Q: How does a nanobody grip a mostly helical patch where acidic and basic side chains sit among leucines and prolines? That is the chemical problem at this site on TatD DNase domain containing 3.

Target: MRVQFGVDVAFGLHPLFLAQHVPEHLALLAHYLATQRPVAVGECGLDFFVPGLDQAQQEELLLAQLKLARHFDLPVILHIRRSQDRVLKCLRQVRVRGGIAHAFNGSEQQAQAFIDLGFCLGFGGAMTYPGSQRIRRLAANLPLSAIVLETDAPDMVPVWAPDVANVPLNLLRFAEELAVLRQLPLAEVAQATTLNARRVLPGLHVE

Starting nanobody: DVQLQASGGGSVQAGGSLRLSCVASQNFSEFDEPGWYRQVPGSQRERVALILNGRTYYAGSVEGRFTISRDNAKNSIYLQMNNLKPEDSAVYYCRADNRKAYWGQGTQVTVSS

This is the structural model for those sequences.
């Protein structure tokens, strides 16, 4: 699976497509990681919400991709759905440099555990809905250095440009909401989340 | 394993001043977003003052009356509170982040009319 970050890409095997993955896909992934110089391995992870997906097979696939990320010294972009503690267990078994917990929704304790392992937490459109009280409380209270903003596209990941004129309108809207939640100027929030993204995705091409 | 120790609270008449101190057990230069928060019983904690990227930010209710400052050599932040009002009565907590949020134990401020 290929995910685009402007001119940057990530490669990974997503758990929702578990039935479509064959053993040769890991070898192909390793080949692309070696030859294409992506910014991250991902999206990869665990989805324990969708019925009919074998949890043990998902974990094996995740662990294999974490080993590739460690080997190539690449950050990971994680898919986590009702699987936070099991993903954390996998990350402790196969240590990687860090990355992004995409579309994070969990407890503050779980958020801190990901942060301790070198991850930033991704926040996007769900943060803009008043009914998303847990997500909004996390965005308001977590260390600002742990937050990255995400677009709302299905293949989206954090994309930051230094020039405000090139920022997608939905991402600007999410930055404005984060600024309200944190009671900080938009410029401070935009700067912090941009620096966070560059720190956890050091290969990110920013123009 | 970072400890923050808040002190300097007490009782004062309206219009008076207090200075709060918060001392960290480790080098404060490693912390982002040092700040002061307060809580009245039955309410959520609210941010009163913050330092971010060398700039200071204040809640509207205290702007012009409170000043946050930082002394990295002493691993401390301070809150100078002038022209205190009864509505400033609360337990005041310091917070600092270094990829983890650390909280002080709080110090009571009581302002009588």
């Amino acid at each position: 699976m290929r995910v685009q970050f402007g001119v940057d890409v990530a490669f990974g095997l997503h758990p929702l497509f578990l039935a479509q993955h064959v053993p040769e896909h890991l070898a192909l992934l390793a080949h692309y990681l070696a030859t294409q110089r992506p910014v991250a391995v991902g999206e990869c992870g665990l989805d324990f919400f969708v019925p009919g997906l074998d949890q043990a097979q998902q974990e094996e696939l995740l662990l294999a991709q974490l080993k590739l990320a460690r080997h190539f010294d690449l950050p990971v972009i994680l898919h986590i759905r009702r699987s936070q503690d099991r993903v954390l267990k996998c990350l402790r078994q196969v240590r990687v440099r860090g990355g992004i917990a995409h579309a994070f929704n969990g407890s503050e304790q779980q958020a801190q555990a990901f942060i301790d392992l070198g991850f930033c937490l991704g926040f996007g459109g769900a943060m803009t809905y008043p009914g998303s009280q847990r997500i909004r409380r996390l965005a308001a209270n977590l260390p600002l250095s742990a937050i990255v903003l995400e677009t709302d596209a299905p293949d989206m990941v954090p994309v930051w440009a230094p020039d405000v004129a090139n920022v997608p309108l939905n991402l600007l809207r999410f930055a404005e909401e984060l600024a309200v939640l944190r009671q900080l100027p938009l410029a401070e929030v935009a700067q912090a989340t941009t620096l966070n993204a560059r720190r956890v995705l050091p290969g990110l091409h920013v123009e | 394993d970072v400890q923050l120790q808040a002190s300097g609270g007490g009782s004062v008449q309206a219009g008076g001043s207090l200075r709060l101190s918060c001392v960290a057990s480790q080098n404060f230069s490693e912390f982002d977003e040092p700040g002061w928060y307060r809580q009245v019983p039955g309410s959520q904690r609210e941010r009163v003052a913050l330092i971010l990227n060398g700039r200071t930010y204040y809640a509207g209710s205290v702007e012009g009356r409170f000043t946050i400052s930082r002394d990295n050599a002493k691993n401390s932040i301070y809150l100078q509170m002038n022209n205190l009002k009864p509505e400033d009565s609360a337990v005041y907590y310091c917070r600092a982040d270094n990829r983890k949020a650390y909280w002080g134990q709080g110090t009571q401020v009581t302002v009588s009319s």

A: It has to satisfy charged groups while covering the nonpolar surface beside them. All structures and outcomes here are computed predictions about the interface, not measurements. Numbering runs sequentially along each chain, without an antibody scheme.

At the start, the binder's CDR2 residues L52, N53, R55 and Y57 surround target E188. In CDR1, E33 pairs with target R182, while framework R47 hydrogen-bonds to the backbone of target R182 and Q183. CDR3 reaches target Q112, N141 and P143.

Q: What does L52->D do in CDR2?

A: It ranks worse, so the starting design remains the current lead. Binder L52 rests against target L184 and E188, whereas the aspartate variant has no reliably predicted binding position. Aspartate probably gives up nonpolar contact while bringing a negative charge next to the target's glutamate.

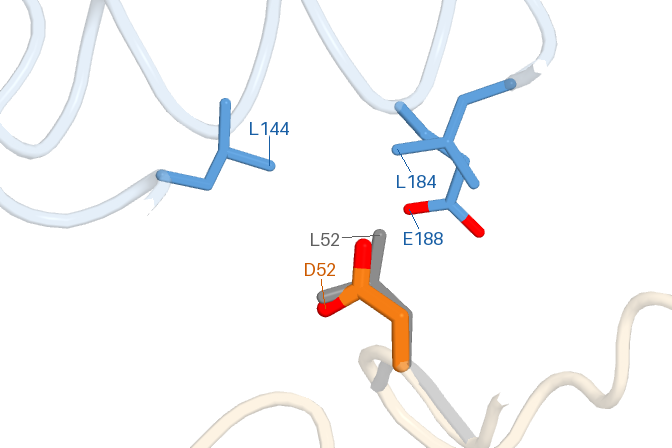
L52->D is laid onto the earlier design's pose near target L144, L184 and E188, with the old side chain gray, the new one orange and target residues blue. Here and below, any dashes link polar atoms that lie close in one sampled model; the text goes by what most predictions agree on, which may be fewer bonds.

Q: What about P34->M in CDR1 with K100->L in CDR3?

A: Predicted affinity rises, and both edits enter the current lead. Binder position 34 makes no consistent target contact before or after, and L100 lies against target Q112 as the lysine did. Elsewhere, the backbone of binder N98 gains a hydrogen bond to target S145. Binder E33 and R47 lose their packing against target L144 and Q183, respectively, and binder R99 loses its backbone hydrogen bond to Q112. These mixed changes do not explain the gain, and neither edit can be credited alone.

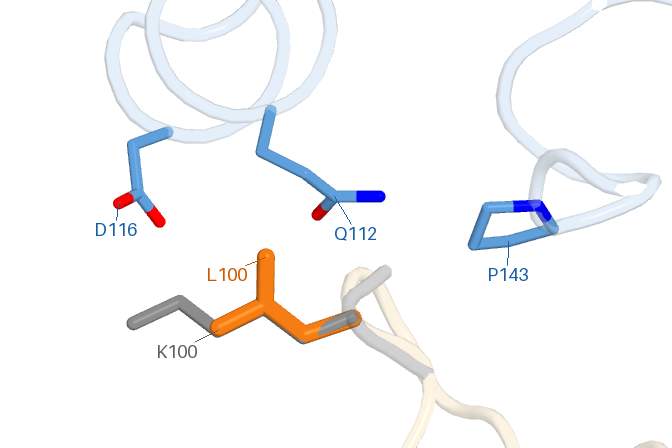
K100->L is shown with target Q112, D116 and P143.

Q: How do L52->V and Y57->F fare together?

A: They rank far worse than the current lead and are dropped. In the current lead, binder L52 touches target L144, L184 and E188, while Y57 lies over target L184, P185 and E188 and hydrogen-bonds to that glutamate. The variant cannot be placed with confidence. Valine has less reach and phenylalanine lacks the hydroxyl, so either loss could matter.

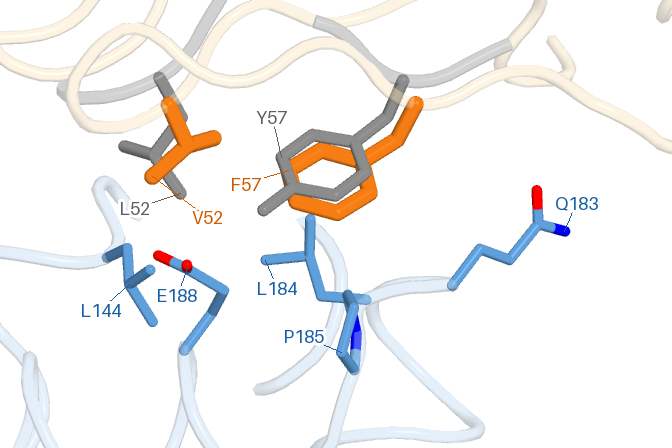
L52->V and Y57->F appear with target L144, Q183, L184, P185 and E188.

Q: And N98->L in CDR3?

A: This edit is expected to help, and it joins the current lead. Binder N98 hydrogen-bonds through its backbone to target S145, but L98 has no persistent target contact at this step. Binder R95 also comes close to the like-charged target R182, hardly an obvious benefit. The contacts leave this improvement unexplained.

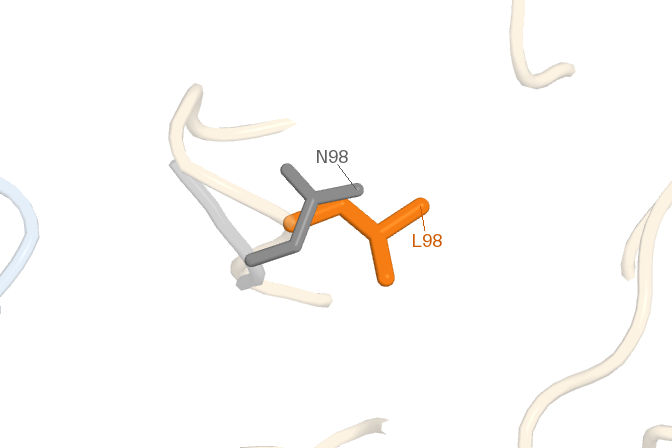
N98->L is shown with no target residue near enough to draw.

Q: What happens next door with R99->F?

A: Predicted affinity falls sharply, so the arginine stays. In the current lead, binder R99 hydrogen-bonds to the backbone of target I115 and D116 and leans against D116. With phenylalanine, no dependable binding arrangement emerges. Its ring cannot donate hydrogen bonds to backbone carbonyls as arginine does, which may account for the loss.

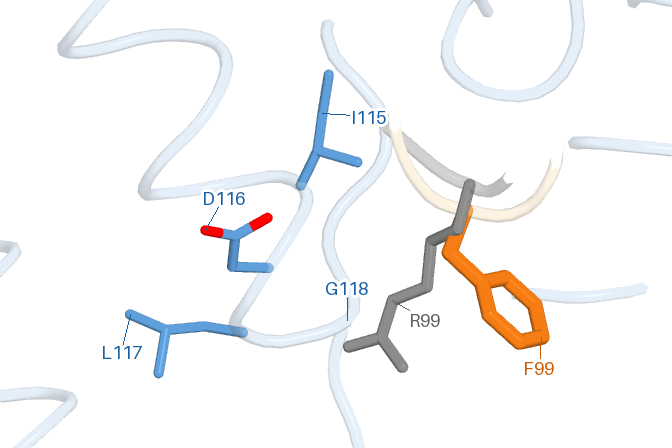
R99->F is shown beside target I115, D116, L117 and G118.

Q: Suppose Y57->H is combined with R99->M?

A: That step is predicted to be very damaging and is not kept. The complex becomes uncertain, so there are no new contacts to read. Histidine may be too short to reproduce the tyrosine's bond to target E188. Methionine is long and flexible, but it cannot donate arginine's hydrogen bonds to the target backbone at I115 and D116. The two effects cannot be separated.

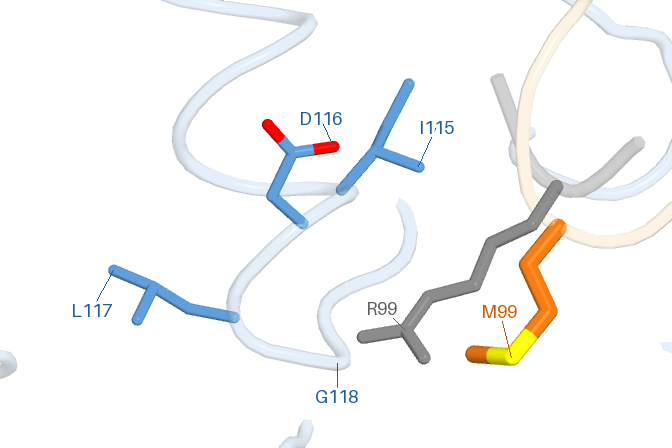
R99->M appears with target I115, D116, L117 and G118.

Q: What comes of L100->Y with A101->S, both in CDR3?

A: The pair ranks far worse, leaving the current lead unchanged. Binder L100 sits against target Q112, I115 and D116. Tyrosine keeps Q112 and D116 and adds a hydrogen bond to D116, but loses I115. Binder A101 only grazes target P143, and serine grazes both N141 and P143. Nothing here clearly explains so large a drop, but an added hydrogen bond evidently does not guarantee a better prediction.

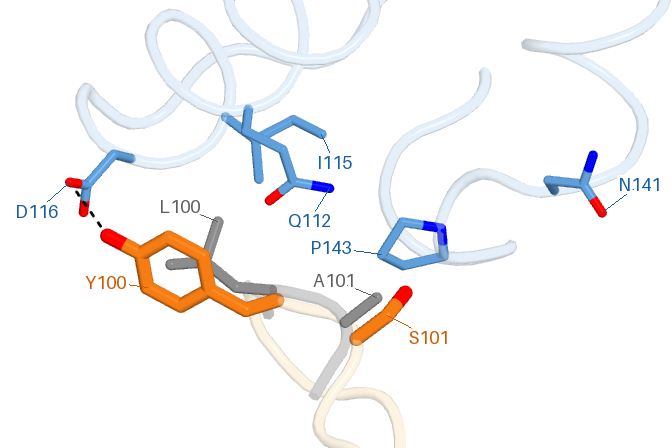
L100->Y and A101->S are shown with target Q112, I115, D116, N141 and P143.

Q: How about L100->R?

A: It is predicted to be tolerated, ranking about the same, and the current lead keeps its leucine. Arginine still touches target Q112, but exchanges leucine's packing against target I115 and D116 for a salt bridge with D116. The new charge pair may roughly offset the lost packing.

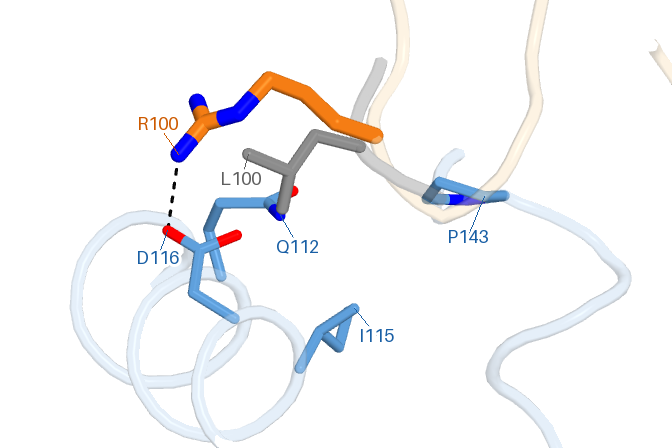
L100->R is shown among target Q112, I115, D116 and P143.

Q: Back in CDR2, what do L52->I and R55->W do?

A: Predicted affinity decreases steeply, and neither is carried forward. Binder L52 contacts target L184 and E188, and binder R55 forms a salt bridge with E188, whereas the variant has no trustworthy placement. Tryptophan removes the positive charge and adds bulk, while isoleucine branches closer to the backbone than leucine. Either could disturb the fit around the glutamate.

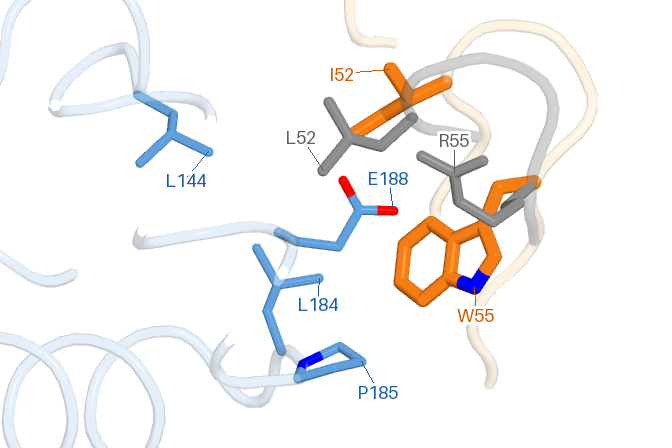
L52->I and R55->W are laid onto the earlier design's pose beside target L144, L184, P185 and E188.

Q: And Y57->F together with R95->Y in CDR3?

A: These edits are expected to hurt badly and are set aside. Binder Y57 hydrogen-bonds to target E188, and binder R95 to the backbone of target N141. After the edits, the binding geometry is unresolved. Replacing R95 removes a positive charge near target R182, but any relief seems outweighed, perhaps by the loss of one or both hydrogen bonds.

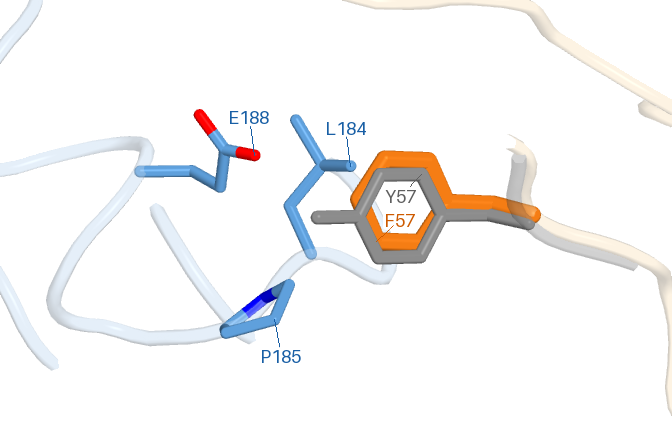
Y57->F is overlaid on the earlier design's pose with target L184, P185 and E188.

Q: What does R99->Y give?

A: It ranks far worse, so R99 remains. The arginine's bonds to the target backbone at I115 and D116 give way to a complex that cannot be reliably modelled. Tyrosine can donate a hydrogen bond, yet it fares poorly, as do the phenylalanine and methionine variants. This suggests that arginine's charge, reach or donor geometry matters.

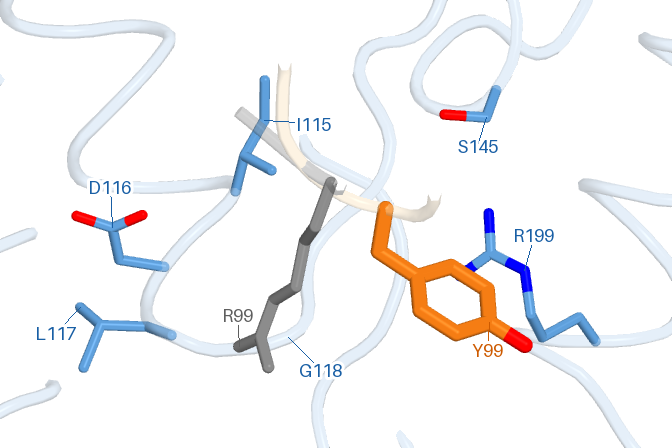
R99->Y appears with target I115, D116, L117, G118, S145 and R199.

Q: How does N53->Q with Y57->M turn out?

A: Predicted affinity falls a long way, and the current lead stands. Binder N53 and Y57 both hydrogen-bond to target E188, but the variant finds no convincing position on the target. Glutamine's extra carbon may misplace the amide, and methionine offers neither the hydroxyl nor the flat ring that covers target L184 and P185.

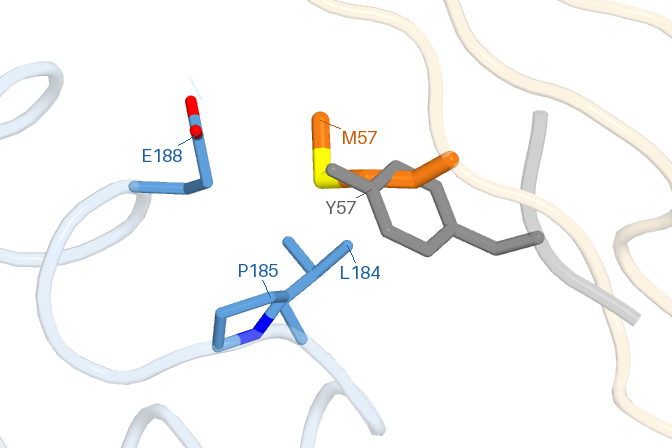
Y57->M is shown with target L184, P185 and E188.

Q: What if Y57->M comes with A101->W instead?

A: This combination is also predicted to be highly damaging and is discarded. Its contacts are too uncertain to describe. The tyrosine's ring and its bond to target E188 are again removed, while a bulky tryptophan replaces an alanine that only brushes target P143. The shared Y57->M edit is a plausible cause, though crowding at binder position 101 could contribute.

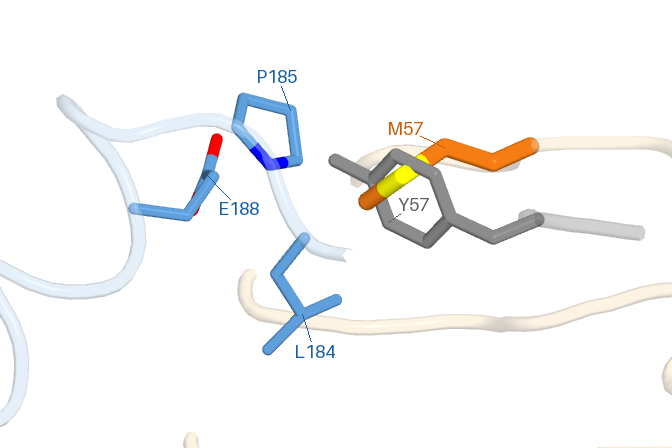
Y57->M is drawn next to target L184, P185 and E188.

Q: What about D97->S with L100->R in CDR3?

A: Predicted affinity increases greatly, and this becomes the current lead. Binder S97 rests on target P143 as the aspartate did. R100 keeps contact with target Q112 and trades packing against I115 and D116 for a salt bridge with D116. Binder E33 regains its packing against target L144. Binder R99 loses its bonds to the target backbone at I115 and D116, bonds to Q112 through its own backbone, and approaches the like-charged target R199.

Since L100->R alone changes little in the same background, the gain points to D97->S, by itself or in cooperation with R100. A small neutral side chain may cost less to shield from water against a proline than a carboxylate does.

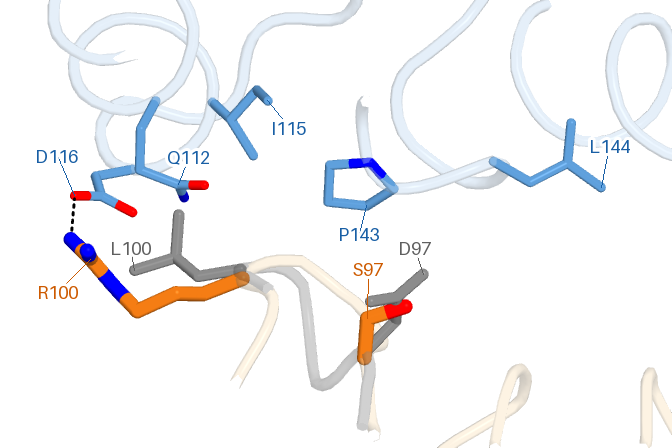
D97->S and L100->R are shown with target Q112, I115, D116, P143 and L144.

Q: And E33->L in CDR1 with R95->H?

A: The variant ranks far worse and is not adopted. Binder E33 forms a salt bridge with target R182, touches L144 and hydrogen-bonds to its backbone, while binder R95 bonds to the backbone of target N141. With both replaced, no binding mode is predicted with confidence. Leucine cannot make glutamate's polar contacts, and histidine may fall short of N141, so either could be responsible.

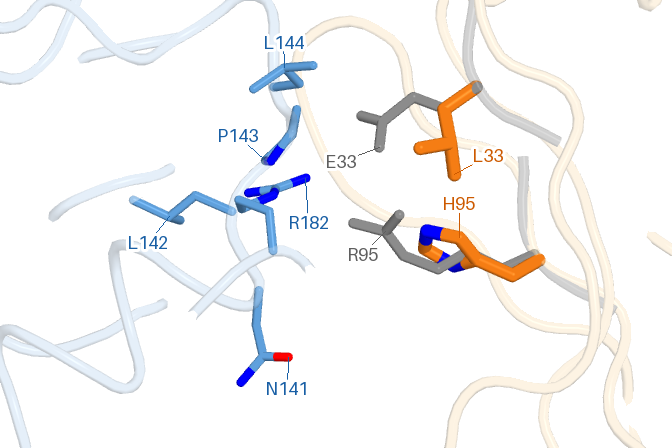
E33->L and R95->H are laid onto the earlier design's pose near target N141, L142, P143, L144 and R182.

Q: Which design comes out best overall?

A: The one carrying P34->M, D97->S, N98->L and K100->R relative to the start. It ranks far better than the starting nanobody, and its interface is predicted with confidence.

Final sequence: DVQLQASGGGSVQAGGSLRLSCVASQNFSEFDEMGWYRQVPGSQRERVALILNGRTYYAGSVEGRFTISRDNAKNSIYLQMNNLKPEDSAVYYCRASLRRAYWGQGTQVTVSS

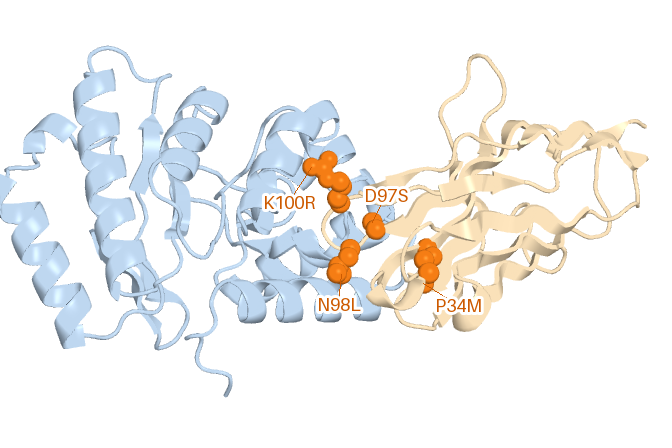
The whole final complex shows the target in pale blue and the binder in pale orange, with side chains that differ from the start as orange spheres.

Q: So what does this target want from a binder?

A: The predictions favor a CDR2 fitted around target L184, P185 and E188, with leucine at binder position 52 for packing, arginine at 55 for the salt bridge, and tyrosine at 57 for its ring and hydroxyl. They also favor keeping binder E33 opposite target R182, with binder R47 and R95 bonding to the target backbone. Much of this rests on paired edits, and R47 is never varied.

In CDR3, they favor a small neutral serine at 97 against target P143, arginine at 99, and, alongside that serine, arginine at 100 facing target D116. Binder M34 and L98 are retained without a clear side-chain role, although the L98 backbone bonds to target S145 in the final model.

The predictions argue against aspartate at binder position 52 and against aromatic replacements for R99. They also counsel caution with even conservative edits around target E188, and with removing an arginine merely because a like charge lies nearby.